Antibody variants against a Rotaria socialis PDZ domain-containing protein

Target, a PDZ domain-containing protein from Rotaria socialis: MESPRQTEGIFQYQHQSNTNERISQKWIQILGNNYEIYISDIYKPDNDTLGLALEGTIDTENGKETDTHHYIRTILPDGVIGKEGTLKPGDELLEINTQVLYGKNHMYVIEILKLFKHEIKLVCARRKIK

Starting antibody Fv, numbered sequentially along each chain: VH: QVQLVQSGAEVKKPGSSVKVSCKASGGSFKNDSSSWVRQAPGQGLEYLGWILLEYGLIKYNEKFKGRVTITADKSTSTAYMELSSLRSEDTAVYYCAREYEKEAGDDEDDYWGQGTMVTVSS VL: DVVMTQSPLSLPVTLGQPASISCRSSQSLLDDFLYTELYWFQQRPGQSPRRLIYKGSNRDSGVPDRFSGSGSGTDFTLKISRVEAEDVGVYYCMQDVDNPLTFGQGTKLEIK

The predicted pose of the binder on its target:
């Protein structure tokens, strides 16, 4: 639905800000107030790389495996994510382009990330410093 | 132990369809994927498509332009590949291959079915 | 599509001698997650393919250590340190950096 202010740059920024705020509030509600949400919104040209090494971990509770997590292990400084600068090693991957990755197995996460070639929005969580 | 058993050989007429099944036993349906690859007589390997069984995520080789349909039945740990509008050049052995994740971040074991010969002739 | 080019296409080898198979890709196989998406398969006569090497250089379970994969970017090599009679077959490289997955033409290894 287009509003009367849609032709203004301010309107478009307000829409993007509201969407990111909704995404952030959703994840804070899920993860709790010990986390901050970081969103990296980039364009990846052909033949470039995100430059993003992931590490999967599995929580254990009472000796039983529970939840799967995917953390950024390494960010290449000259990859598109590193150049953009929002994300850091240790951040937990939550979404790409509205697709929820949180809690999914590692094969699913890798294959979903491969589906998006150019316009990429990554949503990550970072634990607050105590 | 994971074992993949494919449906038997088929002889088909041009213009018809074939549906090849691939049943896994001894493994988990969760966290695995099913790939489909064919090999025409005396030729190399050609990828058809892929499905991640738990989530139903599907990728196709666009060369086949909607002639290939890949599905899965989680309750029986069976993946299916259907190829429609068959042509003589579709004569090949059709393989399913499956992987499943052993550990987070690690690569998976690779398993292949025995192959299904599909012959398309008048 | 990413083109995978193998050389040689025919590789006669004396039993007990080393063998080397080259694979070149039309684009880098380093993916967004810093994995090298290059795989090697062996197909013995009359059998289904079997994966030997995943993600550039990692051997699959049960693959003898005489097999090794190396290389990066667009140039990759499968080496067999000492060829045994059971190594006869066709070897394929494959990429998984871009859909569709594509294979090299195959290298037929024979004992001469």
């Amino acid at each position: 639905m287009e509003s009367p202010r849609q032709t203004e740059g301010i309107f478009q920024y307000q829409h993007q800000s509201n969407t990111n705020e909704r995404i952030s509030q959703k994840w804070i509600q899920i993860l709790g107030n010990n986390y901050e949400i970081y969103i990296s919104d980039i364009y990846k040209p052909d033949n470039d790389t995100l430059g993003l090494a992931l590490e999967g971990t599995i929580d254990t509770e009472n000796g039983k495996e529970t939840d799967t997590h995917h953390y950024i292990r390494t960010i290449l400084p000259d990859g598109v994510i590193g150049k953009e600068g929002t994300l850091k090693p240790g951040d937990e991957l939550l979404e790409i382009n509205t697709q929820v990755l949180y809690g999914k197995n590692h094969m699913y996460v890798i294959e979903i990330l491969k589906l998006f070639k150019h316009e990429i929005k990554l949503v990550c969580a970072r634990r607050k410093i105590k | 132990q994971v074992q993949l058993v494919q449906s038997g050989a088929e002889v088909k007429k041009p213009g018809s369809s074939v549906k090849v099944s691939c049943k896994a036993s001894g493994g988990s349906f969760k966290n695995d994927s099913s790939s489909w690859v064919r090999q025409a007589p005396g030729q190399g390997l050609e990828y058809l498509g892929w499905i991640l069984l738990e989530y139903g995520l599907i990728k196709y080789n666009e060369k086949f332009k909607g002639r290939v349909t890949i599905t899965a039945d989680k309750s029986t740990s069976t993946a299916y590949m259907e190829l429609s509008s068959l042509r003589s050049e579709d004569t090949a052995v059709y393989y399913c291959a499956r992987e499943y994740e052993k550990e987070a971040g690690d690569d998976e074991d690779d398993y292949w079915g025995q192959g299904t010969m599909v012959t398309v002739s008048s | 599509d990413v083109v995978m080019t193998q050389s040689p296409l025919s590789l006669p080898v004396t039993l007990g001698q080393p063998a080397s198979i080259s694979c070149r890709s039309s684009q880098s196989l380093l993916d967004d997650f810093l994995y090298t998406e290059l795989y090697w398969f062996q197909q013995r006569p009359g059998q289904s393919p079997r994966r030997l090497i995943y993600k550039g250089s990692n051997r699959d379970s049960g693959v003898p250590d005489r097999f090794s994969g190396s290389g990066s970017g667009t140039d990759f090599t499968l080496k067999i340190s000492r060829v045994e009679a059971e190594d006869v077959g066709v070897y394929y490289c494959m990429q998984d950096v871009d859909n569709p997955l594509t294979f090299g033409q195959g290298t037929k290894l024979e004992i001469k």

All structures and effects on binding are computed, and none has been tested experimentally.

1. What happens with Y to S at VH position 100 and E to N at VL position 37? Prediction: affinity is about the same, so the starting antibody remains the working design. VL E37 forms a salt bridge with target K114, which the neutral N37 only brushes. VH position 100 contributes little contact with either side chain. The salt bridge appears dispensable in this combination.

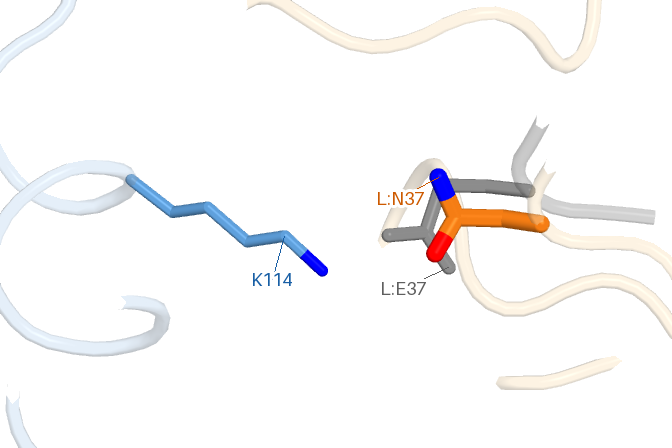
E to N at VL position 37 beside target K114, with the old side chain gray, the new one orange and the target blue. Throughout, dashed lines are the polar contacts of just the one model drawn; the text follows the consensus of the predictions, so the two can differ.

2. How do L to W at VH position 57 and E to M at VH position 99 fare? Prediction: affinity decreases, and neither is kept. VH L57 rests against target I112, while the larger W57 also reaches Y108, E111 and L115. VH position 99 stays marginal, but VH E101 loses its hydrogen bond to the target M107 backbone. That loss may outweigh the broader packing.

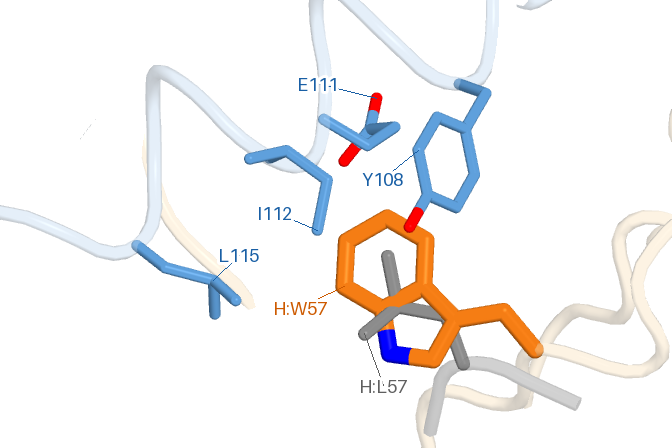
L to W at VH position 57, with target Y108, E111, I112 and L115.

3. What follows from N to D at VH position 31 and A to V at VH position 104? Prediction: affinity hardly moves, and the working design stands. VH D31 preserves the hydrogen bond to target N105. VH A104 lies against target G56, T57 and I58, whereas V104 meets G56 and H106, possibly an even exchange.

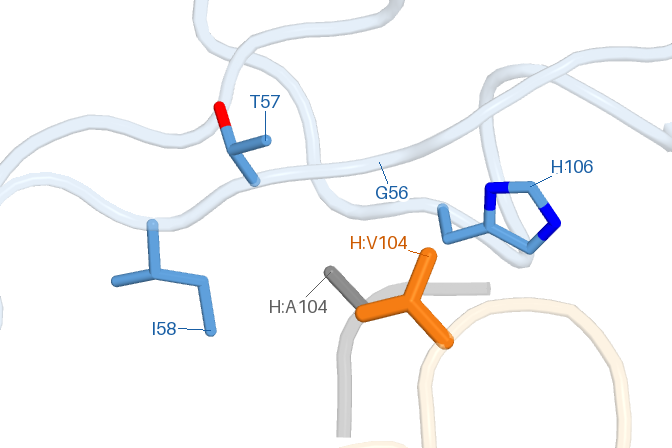
A to V at VH position 104, with target G56, T57, I58 and H106.

4. What about L to Y at VL position 34 with D to T at VL position 96? Prediction: affinity decreases sharply, and both are discarded. VL L34 normally nestles against target G51, L52, A53 and L76. VL D96 sits near the like-charged target E111, and its backbone hydrogen-bonds to target K114. The variant cannot be reliably positioned on the target, so its contacts offer no explanation.

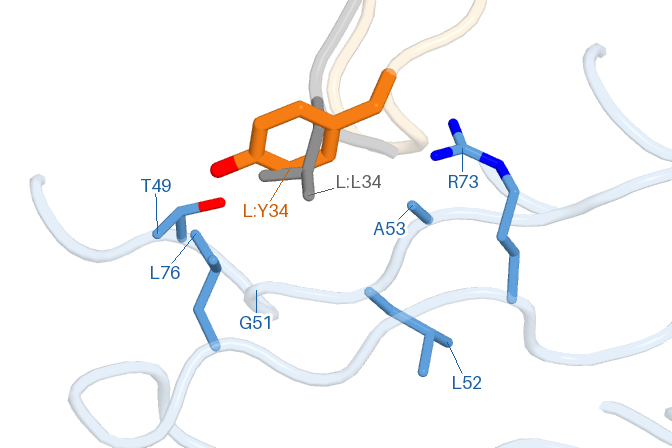
L to Y at VL position 34, with target G51, L52, A53 and L76.

5. Do Y to Q at VH position 55 and L to V at VL position 34 change binding? Prediction: affinity decreases, so the working design stays. VH Q55 keeps the tyrosine's contact with target Y108, loses K104 and hydrogen-bonds to N105. VL V34 touches the same residues as leucine, while VH E101 loses its bond to the target M107 backbone. The smaller side chains may fit less snugly, but their effects cannot be separated.

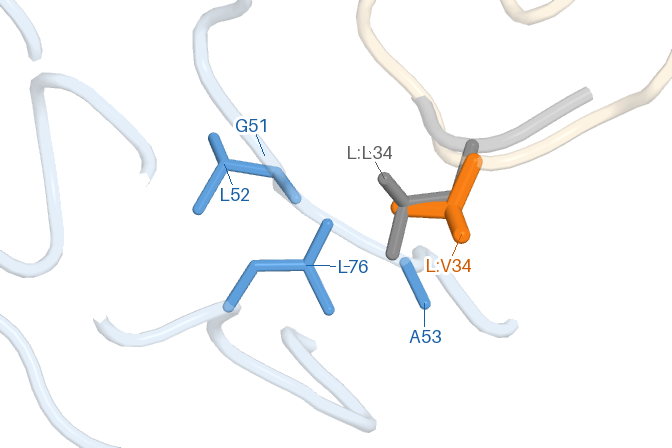
L to V at VL position 34, with target G51, L52, A53 and L76.

6. What comes of D to S at VH position 32 and G to S at VH position 105? Prediction: affinity increases, and this variant becomes the working design. Before and after, these positions only graze target M107 and H106, respectively. New hydrogen bonds join the VH K30 backbone to target N105 and VH D106 to target H106, suggesting an indirect benefit through loop shape.

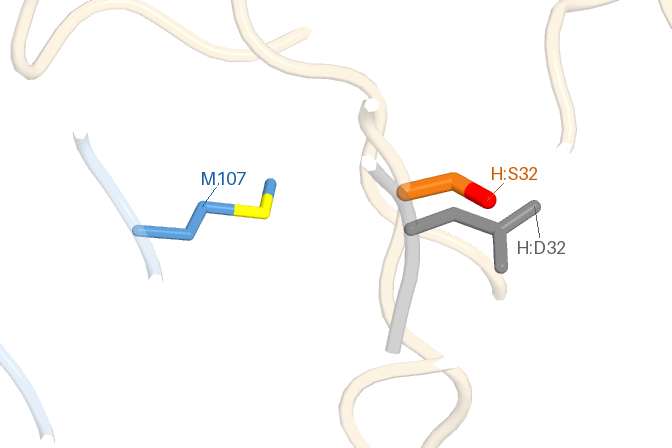
D to S at VH position 32, with target M107.

7. What does E to F at VH position 108 do? Prediction: affinity is essentially unchanged, and the substitution is left out. Both side chains lean on target M107, and VL E37 loses its salt bridge to target K114. A nonpolar ring alone seems to bring no net advantage here.

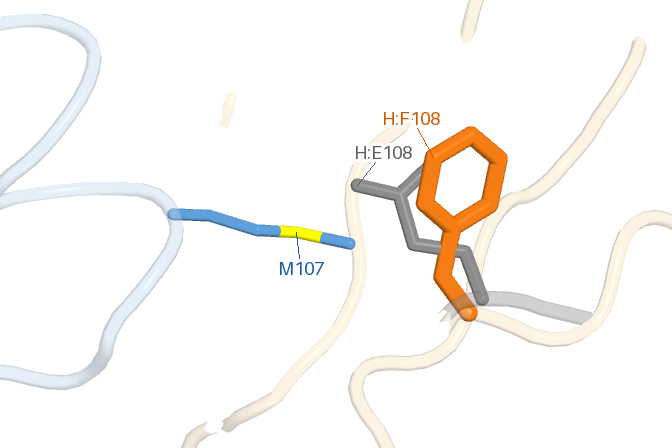
E to F at VH position 108, with target M107.

8. How does D to E at both VL positions 31 and 32 affect binding? Prediction: affinity decreases, so both aspartates stay. VL position 31 is peripheral either way. VL D32 forms a salt bridge with target K44 and hydrogen-bonds to T49 and the backbone of L50, G51 and L52. E32 keeps the salt bridge but loses those hydrogen bonds, suggesting that this target loop needs a short side chain as well as a negative charge.

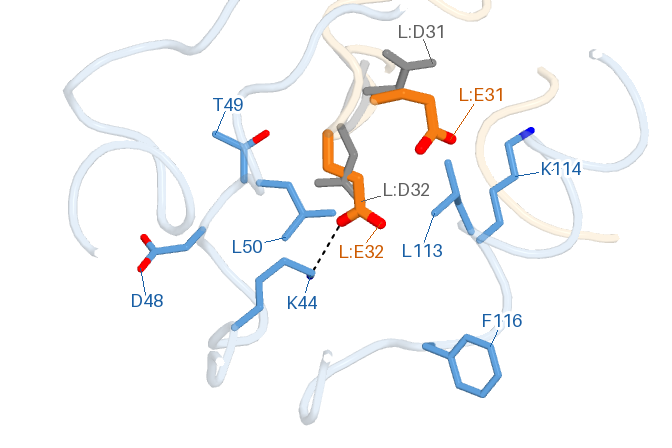
D to E at VL positions 31 and 32, with target K44, T49, L50 and K114.

9. What is the effect of F to T at VL position 33? Prediction: affinity increases, and T33 joins the working design. Phenylalanine contacts target L54, I110, L113 and K114, while threonine keeps only L54 and I110. VL Y35 now hydrogen-bonds to target H106 and rests on I110, although VH D106 loses its bond to H106. The smaller residue may let its loop settle more comfortably.

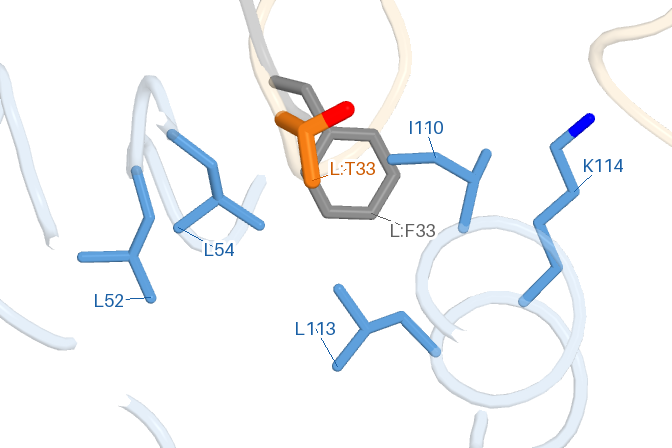
F to T at VL position 33, with target L54, I110, L113 and K114.

10. What happens with N to G at VH position 31 and D to Y at VL position 32? Prediction: a large decrease in affinity leaves the working design as it is. VH G31 loses the hydrogen bond to target N105. VL Y32 reaches the target helix at I110, L113 and K114, but gives up the K44 salt bridge and the backbone bonds to L50, G51 and L52. The new contacts apparently cannot replace the old.

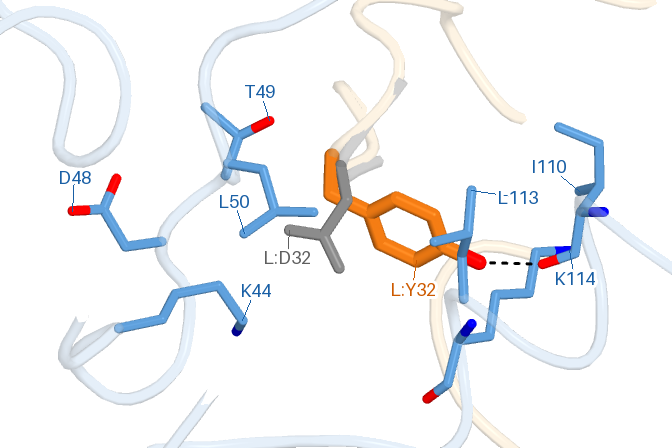
D to Y at VL position 32, with target K44, L50, I110, L113 and K114.

11. How do E to G at VH position 103 and S to Q at VH position 105 fare? Prediction: affinity holds about level, and neither is adopted. VH position 103 only skims target I58 in either form. VH S105 has little contact with target H106, while Q105 hydrogen-bonds to the target G56 backbone. The added bond brings no evident net gain.

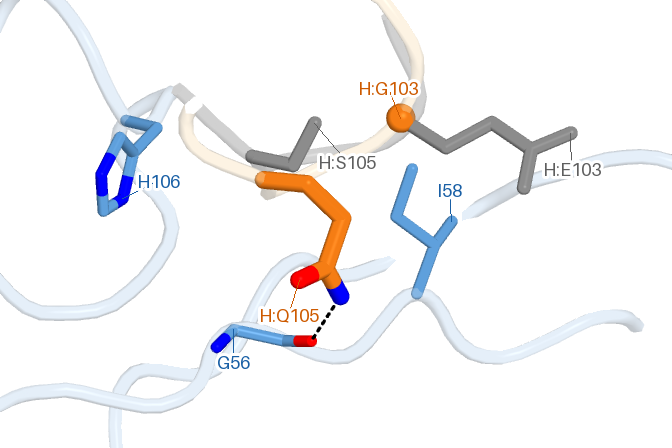
E to G at VH position 103 and S to Q at VH position 105, with target G56, I58 and H106.

12. What about E to Y at VH position 99 with D to F at VL position 32? Prediction: affinity decreases greatly, and the pair is dropped. VH position 99 still scarcely meets target M107. VL F32 lies against target L50, I110, L113 and K114, without the aspartate's K44 salt bridge or bonds to G51 and L52. VL T33 and L34 also lose contacts, suggesting that the ring displaces their loop.

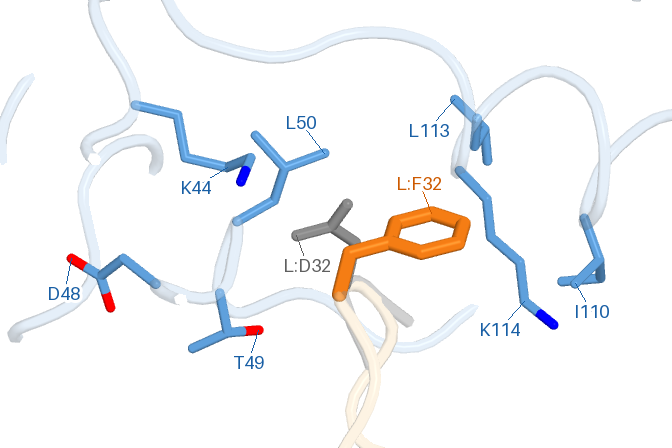
D to F at VL position 32, with target K44, L50, I110, L113 and K114.

13. What follows from S to I at VH position 32 and D to Y at VL position 32? Prediction: affinity decreases steeply, so neither carries forward. VH position 32 remains at the fringe of target M107. VL Y32 trades the aspartate's polar network for packing against target L50, L113 and K114, and VH E101 loses its bond to the target H106 backbone. Although never substituted alone, VL D32 is the likeliest key, since every variant replacing it fares worse.

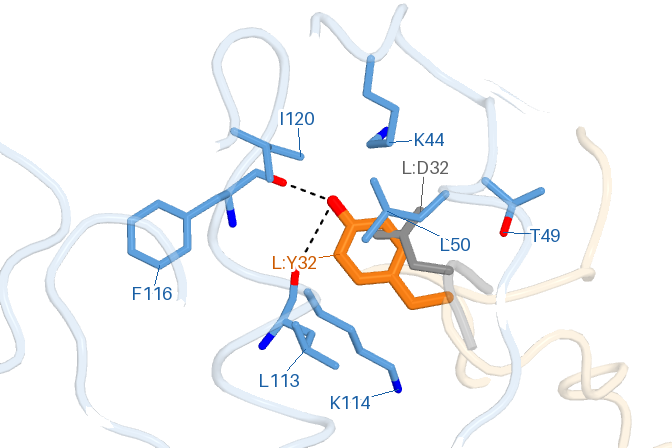
D to Y at VL position 32, with target K44, T49, L50, L113 and K114.

14. What comes of W to H at VH position 50 and E to Y at VH position 108? Prediction: affinity increases, and both enter the working design. Where VH W50 rests against target E111, H50 makes a hydrogen bond. VH Y108 keeps the contact with target M107 and adds a hydrogen bond to H106, which a phenylalanine side chain cannot supply. Either substitution or both may account for the gain, which comes despite lost contacts at VL Y35 and E37.

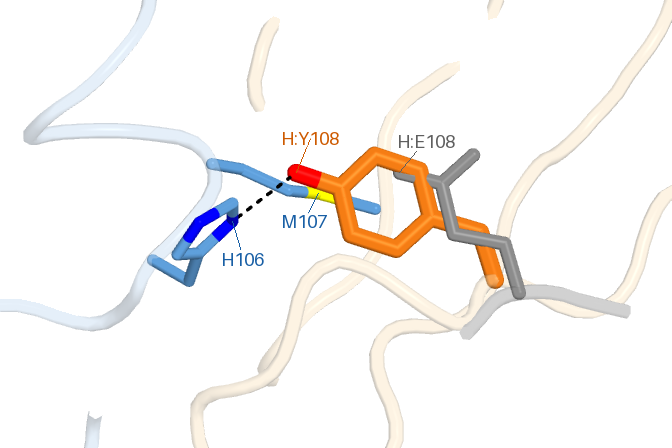
E to Y at VH position 108, with target H106 and M107.

The best design is variant 14, which carries VH S32, H50, S105 and Y108 with VL T33 and has far higher predicted affinity than the start: VH: QVQLVQSGAEVKKPGSSVKVSCKASGGSFKNSSSSWVRQAPGQGLEYLGHILLEYGLIKYNEKFKGRVTITADKSTSTAYMELSSLRSEDTAVYYCAREYEKEASDDYDDYWGQGTMVTVSS VL: DVVMTQSPLSLPVTLGQPASISCRSSQSLLDDTLYTELYWFQQRPGQSPRRLIYKGSNRDSGVPDRFSGSGSGTDFTLKISRVEAEDVGVYYCMQDVDNPLTFGQGTKLEIK

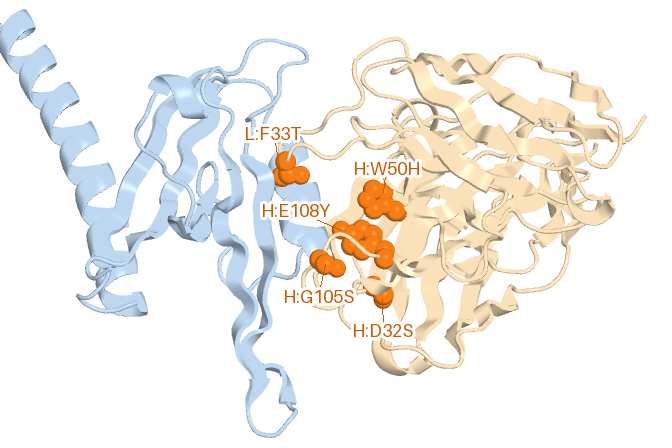
The final complex, with the target pale blue, the binder pale orange and side chains that differ from the start as orange spheres.

At the target's K44 and T49 to L52, the predictions favor aspartate at VL position 32, combining a salt bridge with close backbone pairing. Beside it, they favor the small threonine at VL position 33 and leucine at VL position 34, against target L52, A53 and L76.

Along the target helix, the favored design mixes hydrogen bonds with nonpolar packing. VH E101 meets the backbone of target H106 and M107, VH Y108 contacts the same pair, and VH H50 and K59 give target E111 polar and positive partners. VH L52, Y55 and L57 cover target Y108, while acidic VL D96 and D98 pair with target K114 and K117. Several of these positions are never varied, so their roles rest on modeled contacts alone.

The predictions argue most strongly against aromatic residues at VL position 32, and also against lengthening it to glutamate. Paired substitutions further suggest caution with tyrosine or valine at VL position 34, glutamine at VH position 55 and tryptophan at VH position 57. Overall, they favor preserving hydrogen bonds to the target backbone over adding bulk.